The target is a bacterial HigA family addiction module antidote protein, or possibly one domain of it.

Target sequence: MFRRAVHPGEILQGELAELDVTPTEFARQVDVPPNRVSQIIAGKRSVTSDTALRFGHWFGVDPQFWLNLQAQFDLAAAEESVGAAVRALPTAPNLS

Starting binder sequence: MDPYEEAQRILRKARRRYGGPRRTTMRILEYLIMNGDLSDEAVREAARRYADDPEALERAIREA

Predicted structure:
Amino acid sequence: MFRRAVHPGEILQGELAELDVTPTEFARQVDVPPNRVSQIIAGKRSVTSDTALRFGHWFGVDPQFWLNLQAQFDLAAAEESVGAAVRALPTAPNLS
Amino acid sequence: MDPYEEAQRILRKARRRYGGPRRTTMRILEYLIMNGDLSDEAVREAARRYADDPEALERAIREA
């Protein structure tokens, strides 16, 4: 079953809302500018490795969690943009 | 309405009822997103397995 791409910011926003923690307070606790958190929540900014470490530590999850979600979102966006063109390209010769 | 929002709602309800760790329901949601399976059936099955044994479910997800 296919569905829309999910930006890690959507998951961040949902978890913070459940905990009743504002994005500004979260940003203070993970020591990043509040704009970075708001932009990630809005889907305008990617989660980088530095950010993934900070978010992972705060939530008690493997930092890879955030990077996996970001990679899935990026691939979905790229598929929409260039997917058809890429599928028309050749593949490597049979290597086995 | 939105399958992602519905999935979160179901998993949060299971977490509140069972009292298990937040990280486990986050891992379940990640797994379902990565596998492209946010169907009602998949989400409810995950919630049922979570209620039964969240550590076993998390281990199975990590190993898959």

All structures and binding changes described here are computed predictions, not experimental observations.

Round 1 makes Q8R+V43L+L57I in the starting binder, the initial reference. Q8 only grazes target E10, I11, G14 and E15, while V43 and L57 have no lasting target contact. How does the design respond?

Prediction: Predicted affinity increases, and this design becomes the reference. R8 forms a salt bridge with target E15, rests against G14 and hydrogen-bonds to its backbone. The other substitutions stay off the interface, so a long, positive side chain beside an acidic helix is the likeliest explanation, though it is not tested alone.

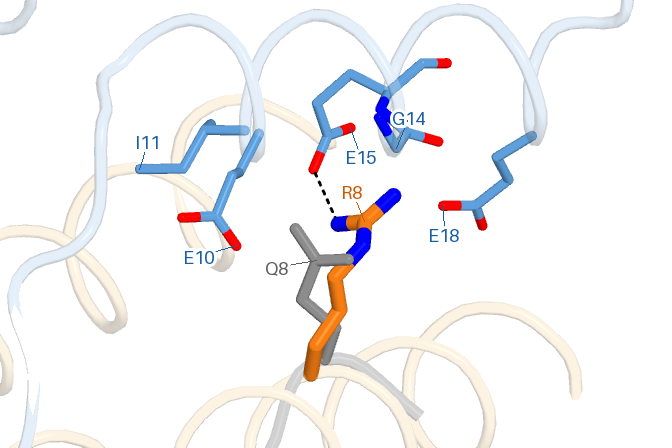
Q8R near target E10, I11, G14, E15 and E18, with the old side chain gray, the new one orange and target residues blue. Each close-up shows one of several predicted models, with close polar atoms joined by dashes; the text follows the consensus of the predictions, so the two can differ.

Round 2 tries Y4F+M26L+E30R. Binder Y4 lies against target V6 and I11, and M26 against E15, F59, V61, F65 and W66. Binder E30 touches target F65 and L69 and hydrogen-bonds to N68. What follows?

Prediction: The variant comes out far behind in the prediction. It has no reliably placed complex, so new contacts cannot be read. Branching at position 26 and charge reversal at 30 are both plausible causes.

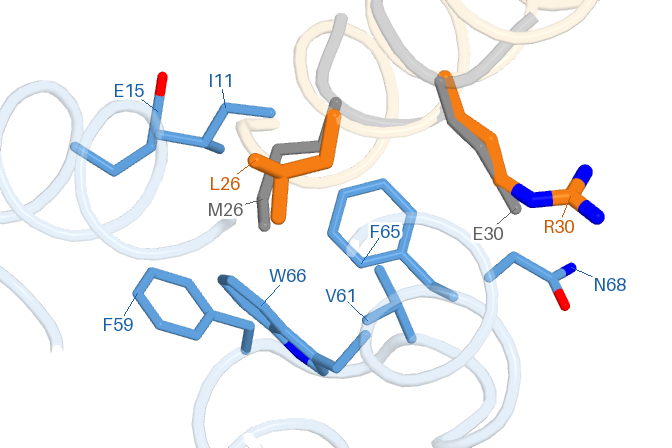
M26L and E30R with target I11, E15, F59, V61, F65, W66 and N68.

In round 3, binder Y4 and M26 have those same contacts, and R23 brushes target G60 and V61. What does Y4I+R23K+M26I do?

Prediction: Predicted affinity falls sharply. Binder I4 touches target F2 instead of V6 and I11, K23 rests on G60, and I26 misses W66. Binder R15 also loses its salt bridge to target E15. The branched isoleucines may fit poorly, but their effects cannot be separated.

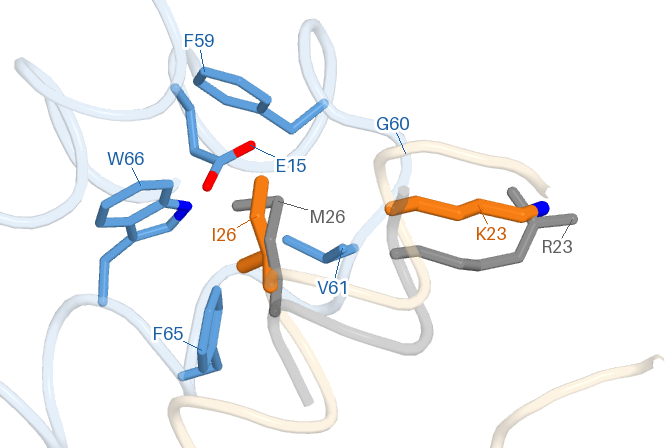
M26I and R23K with target E15, F59, G60, V61, F65 and W66.

Round 4 introduces R8M+R15I+I33V. Binder R8 contacts target G14 and E15, R15 forms salt bridges with E15 and E18, and I33 sits against V6 and L69. Where does the variant rank?

Prediction: It ranks much lower, and its binding position is uncertain. Removing positive charges opposite the target's glutamates probably hurts, and the smaller valine may add to the loss.

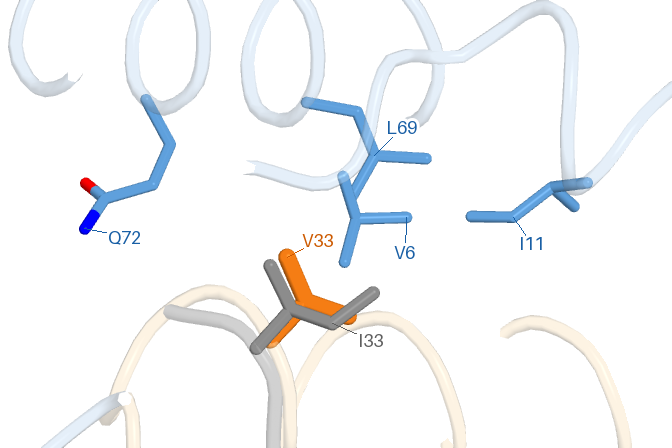
I33V, laid onto the earlier design's pose, with target V6, I11, L69 and Q72.

Round 5 tests G20I+R23L+Y31H. Binder G20, in a loop, and Y31, in the second helix, make no persistent target contact, while R23 skims target G60 and V61. Which way does the prediction move?

Prediction: Predicted affinity rises, and all three substitutions enter the reference. L23 only brushes target F59, G60 and V61, and I20 and H31 remain off the interface. Binder R15 and R22 even lose their salt bridges to target E18. The contacts do not explain the gain.

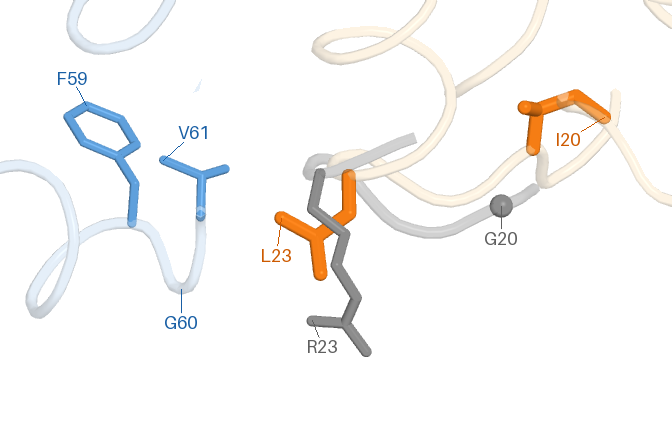
R23L and G20I with target F59, G60 and V61.

For round 6, binder Y4 now covers target F2, V6, E10 and I11, while P21 and T24 have no steady partner. How does Y4L+P21D+T24S compare?

Prediction: Predicted affinity is about unchanged, and the reference stays. Binder L4 keeps target F2 and V6, D21 and S24 remain unengaged, and R8 gains a salt bridge to target E10. An aromatic ring at position 4 therefore seems dispensable, at least in this combination.

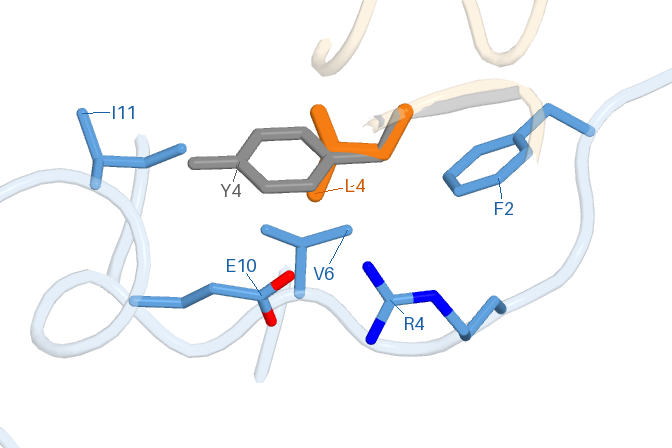
Y4L with target F2, R4, V6, E10 and I11.

Round 7 changes only binder M26, which lies against target E15, F59, V61 and F65 in the current reference. What is the effect of M26S?

Prediction: Predicted affinity decreases steeply. S26 reaches only target V61 and F65. Serine is short and polar, and probably leaves bare much of the hydrophobic patch that methionine covers. Here the loss can be assigned to position 26 itself.

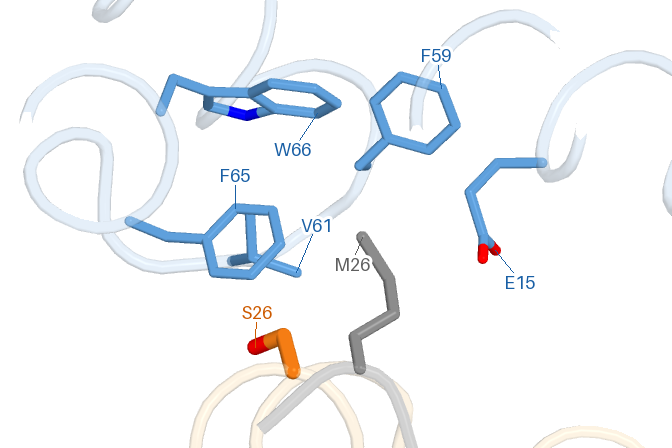
M26S with target E15, F59, V61, F65 and W66.

Round 8 concerns binder L38, a loop residue resting against target F2. How does L38E fare?

Prediction: It ranks far lower. E38 has no lasting target contact, and binder P3 also loses touch with target F2. Leucine and proline seem to share a nonpolar seat for that phenylalanine, which a charged glutamate would disrupt.

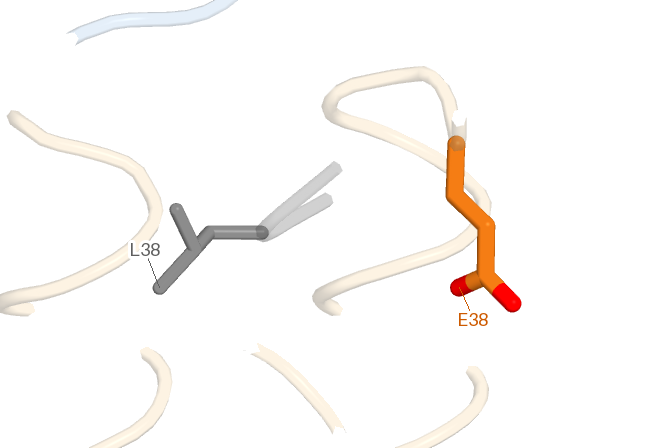
L38E, with the old binder laid onto the new pose and no target residue close enough to be drawn.

Round 9 combines Y4F+L23R+I33A. Binder Y4 touches target F2, V6, E10 and I11, L23 grazes F59, G60 and V61, and I33 meets L69. What happens?

Prediction: The design comes out behind in the prediction. Binder F4 touches target R4, V6 and I11, and R23 hydrogen-bonds to the G60 backbone. A33 only skims target V6, L69 and Q72. Thinner packing at position 33 may matter, although the three substitutions cannot be disentangled.

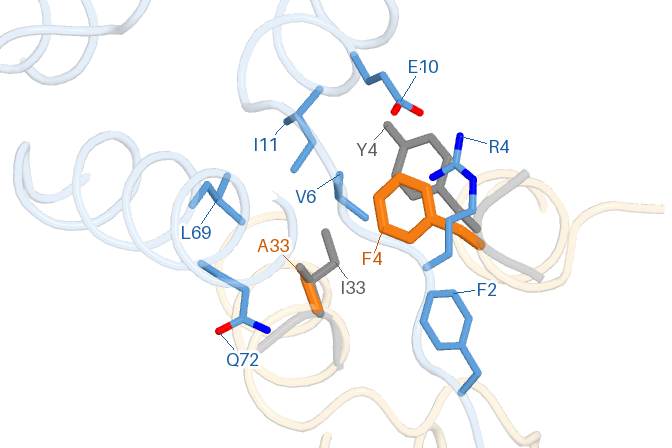
Y4F and I33A with target F2, R4, V6, E10, I11, L69 and Q72.

Round 10 applies R15E+L29A+L38A. Binder R15 pairs with target E15, L29 lightly touches I11, and L38 lies against F2. What is the result?

Prediction: Predicted affinity falls a long way, and no dependable binding arrangement emerges. A glutamate at binder position 15 would be expected to repel the target's acidic helix, while the alanines remove nonpolar bulk. Either could be responsible.

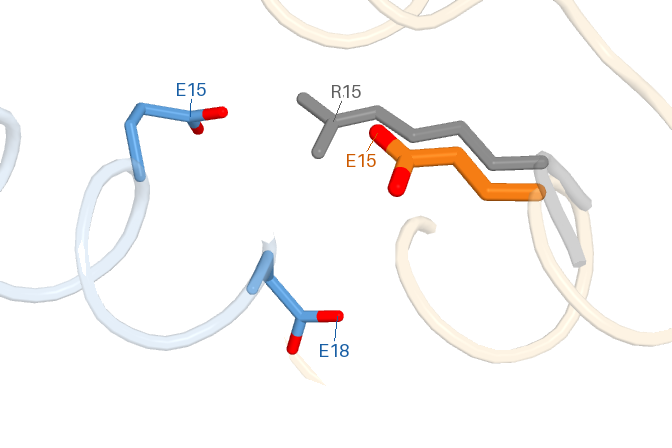
Binder R15E with target E15 and E18.

In round 11, binder E30 leans on target F65 and hydrogen-bonds to N68. What does E30N do on its own?

Prediction: The variant ranks much lower. N30 still touches target F65, but the hydrogen bond to N68 is gone. Asparagine is shorter and uncharged, so it probably lacks the reach or the accepting strength of glutamate's carboxylate.

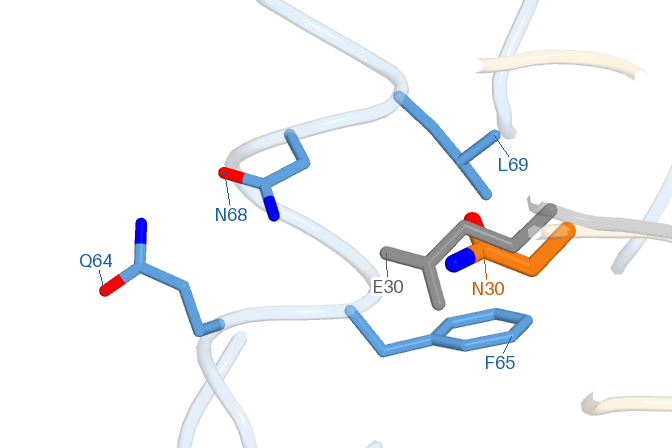
E30N with target Q64, F65, N68 and L69.

Round 12 makes P3V+E5D+D37E. Binder P3 rests on target F2, D37 grazes that same residue, and E5 sits near the like-charged target E10. How does the prediction respond?

Prediction: Predicted affinity decreases. Neither V3 nor E37 holds a target contact, and D5 remains close to target E10. The variant appears to give up packing around target F2 without relieving the repulsion.

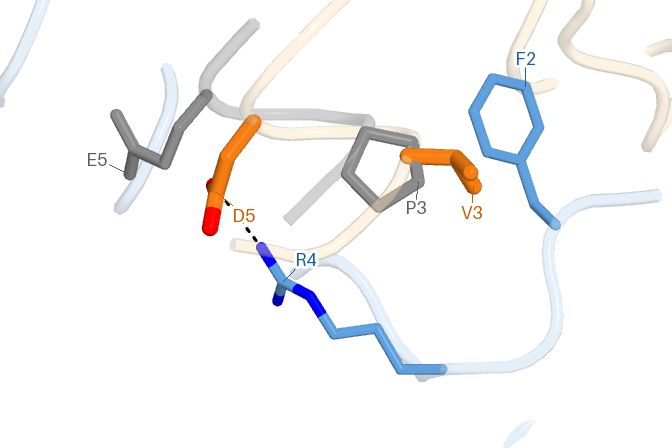
E5D and P3V with target F2 and R4.

Round 13 exchanges one positive side chain for another on the binder's first helix, where R15 forms a salt bridge with target E15. Where does R15K land?

Prediction: It comes out ahead in the prediction and becomes the reference. K15 bridges to both target E15 and E18, and binder R8 and R22 also gain salt bridges to E18. The slimmer lysine may let these positive groups settle better around the glutamates, though similar bridges also appear in variants that rank lower.

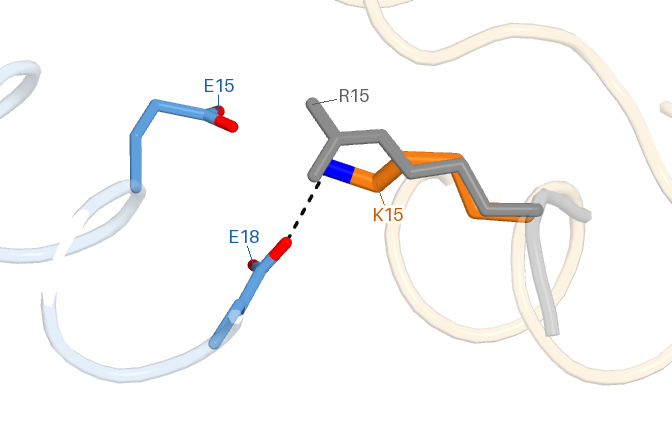
R15K with target E15 and E18.

Round 14 tries M26F+I33D+M34T. Binder M26 contacts target E15, F59, V61, F65 and W66, I33 contacts V6, I11 and L69, and M34 contacts N68 and Q72. What comes of it?

Prediction: Predicted affinity falls heavily. Binder F26 misses target W66, and T34 hardly reaches Q72. D33 gains a salt bridge and a backbone hydrogen bond to target R3 and touches L69 and Q72, but leaves V6 and I11. The new polar contacts apparently cannot offset the lost packing.

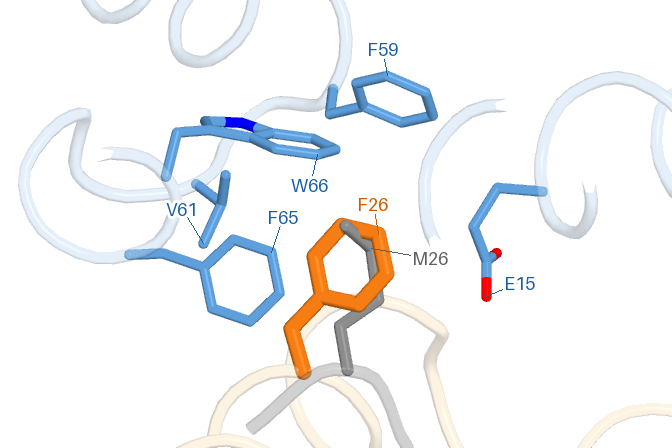
M26F with target E15, F59, V61, F65 and W66.

In round 15, binder D2 forms a salt bridge with target R4, P3 touches F2, and I33 lies against V6, I11 and L69. How does D2E+P3W+I33F rank?

Prediction: It ranks far lower. Binder E2 loses target R4 despite keeping its charge, and W3 touches target R3 instead of F2. F33 retains the partners of isoleucine. The contacts point toward a disturbed binder N-terminus, without clearing the bulkier F33.

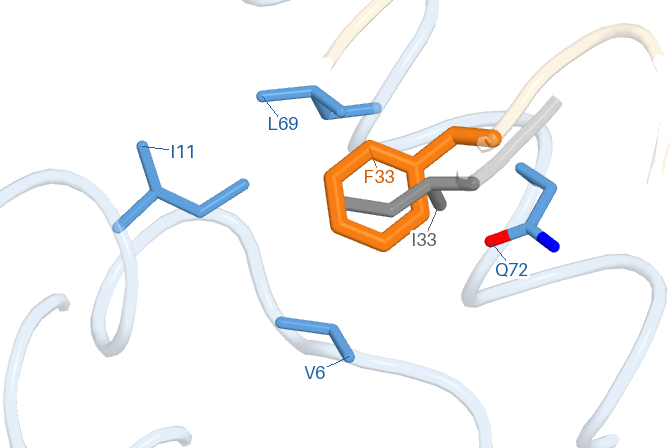
I33F with target V6, I11, L69 and Q72.

Round 16 repeats E30N, now in the reference carrying K15. Here binder E30 touches target F65 and L69 and hydrogen-bonds to N68. What happens in this setting?

Prediction: Predicted affinity again decreases sharply. N30 keeps only target F65, although binder M34 picks up L69. The same result in two backgrounds supports the inference that glutamate's bond to target N68 matters.

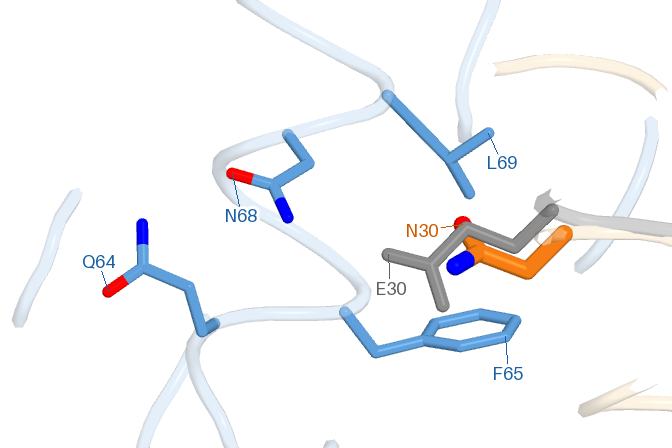
E30N in the K15 design, with target Q64, F65, N68 and L69.

Round 17 introduces D2Y+M26V+I33L. Binder D2 pairs with target R4, M26 spans E15, F59, V61, F65 and W66, and I33 meets V6, I11 and L69. What is the outcome?

Prediction: The variant comes out well behind in the prediction, with no trustworthy placement on the target. Tyrosine cannot form the salt bridge, valine lacks methionine's reach, and leucine reshapes position 33. Their separate shares are unknown.

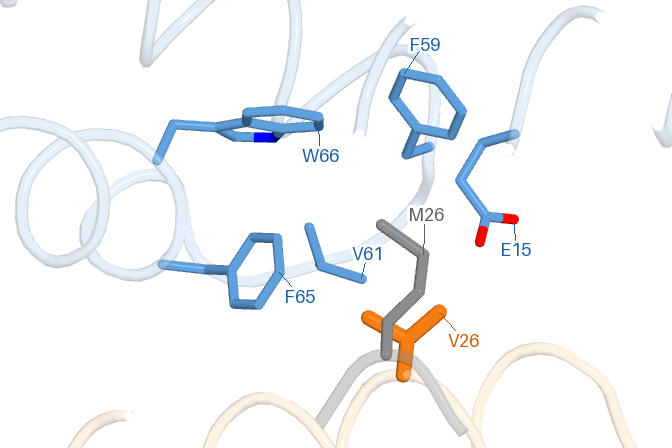
M26V with target E15, F59, V61, F65 and W66.

Round 18 alters only binder Y4, which covers target F2, V6, E10 and I11. What does Y4N do?

Prediction: Predicted affinity falls. N4 keeps target V6 and hydrogen-bonds to E10, but loses F2 and I11. Binder R8 also trades its salt bridge to target E18 for one to E10. Since leucine is tolerated in round 6, the loss probably reflects missing nonpolar bulk more than the missing ring.

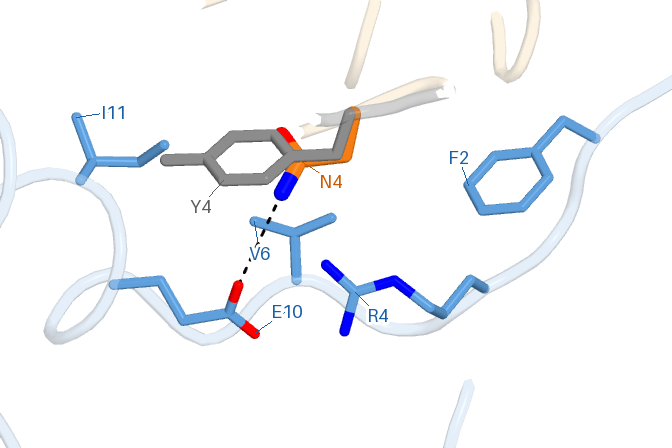
Y4N with target F2, R4, V6, E10 and I11.

The best design is the reference from round 13, carrying Q8R+R15K+G20I+R23L+Y31H+V43L+L57I. It ranks far higher than the starting binder in the prediction, and its interface is modelled with confidence.

Final binder sequence: MDPYEEARRILRKAKRRYGIPRLTTMRILEHLIMNGDLSDEALREAARRYADDPEAIERAIREA

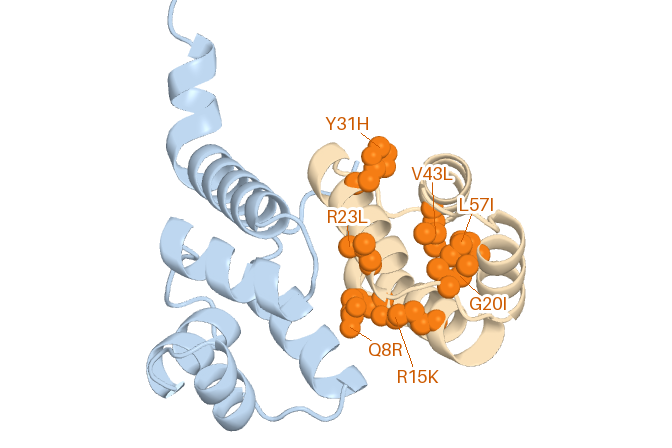
The whole final complex, with the target pale blue, the binder pale orange and side chains that differ from the start shown as orange spheres.

Against this target, the predictions favor positive side chains facing its E15 and E18: arginine at binder positions 8 and 22, and lysine over arginine at 15. They favor a long, flexible methionine at binder position 26 for the patch formed by target F59, V61, F65 and W66, and glutamate at 30 to hydrogen-bond with target N68.

Elsewhere, they favor binder L38 and P3 against target F2, and a sizeable, largely nonpolar residue at binder position 4 beside target V6. Binder D2 against target R4, I33 against V6, I11 and L69, and M34 against N68 and Q72 also look worth keeping, though these are only changed alongside other substitutions.

The clearest things to avoid, by these predictions, are small polar residues at binder positions 4 and 26, asparagine at 30 and glutamate at 38. With less certainty, they also disfavor branched or aromatic replacements at 26 and the removal of positive charge opposite the target's acidic helix.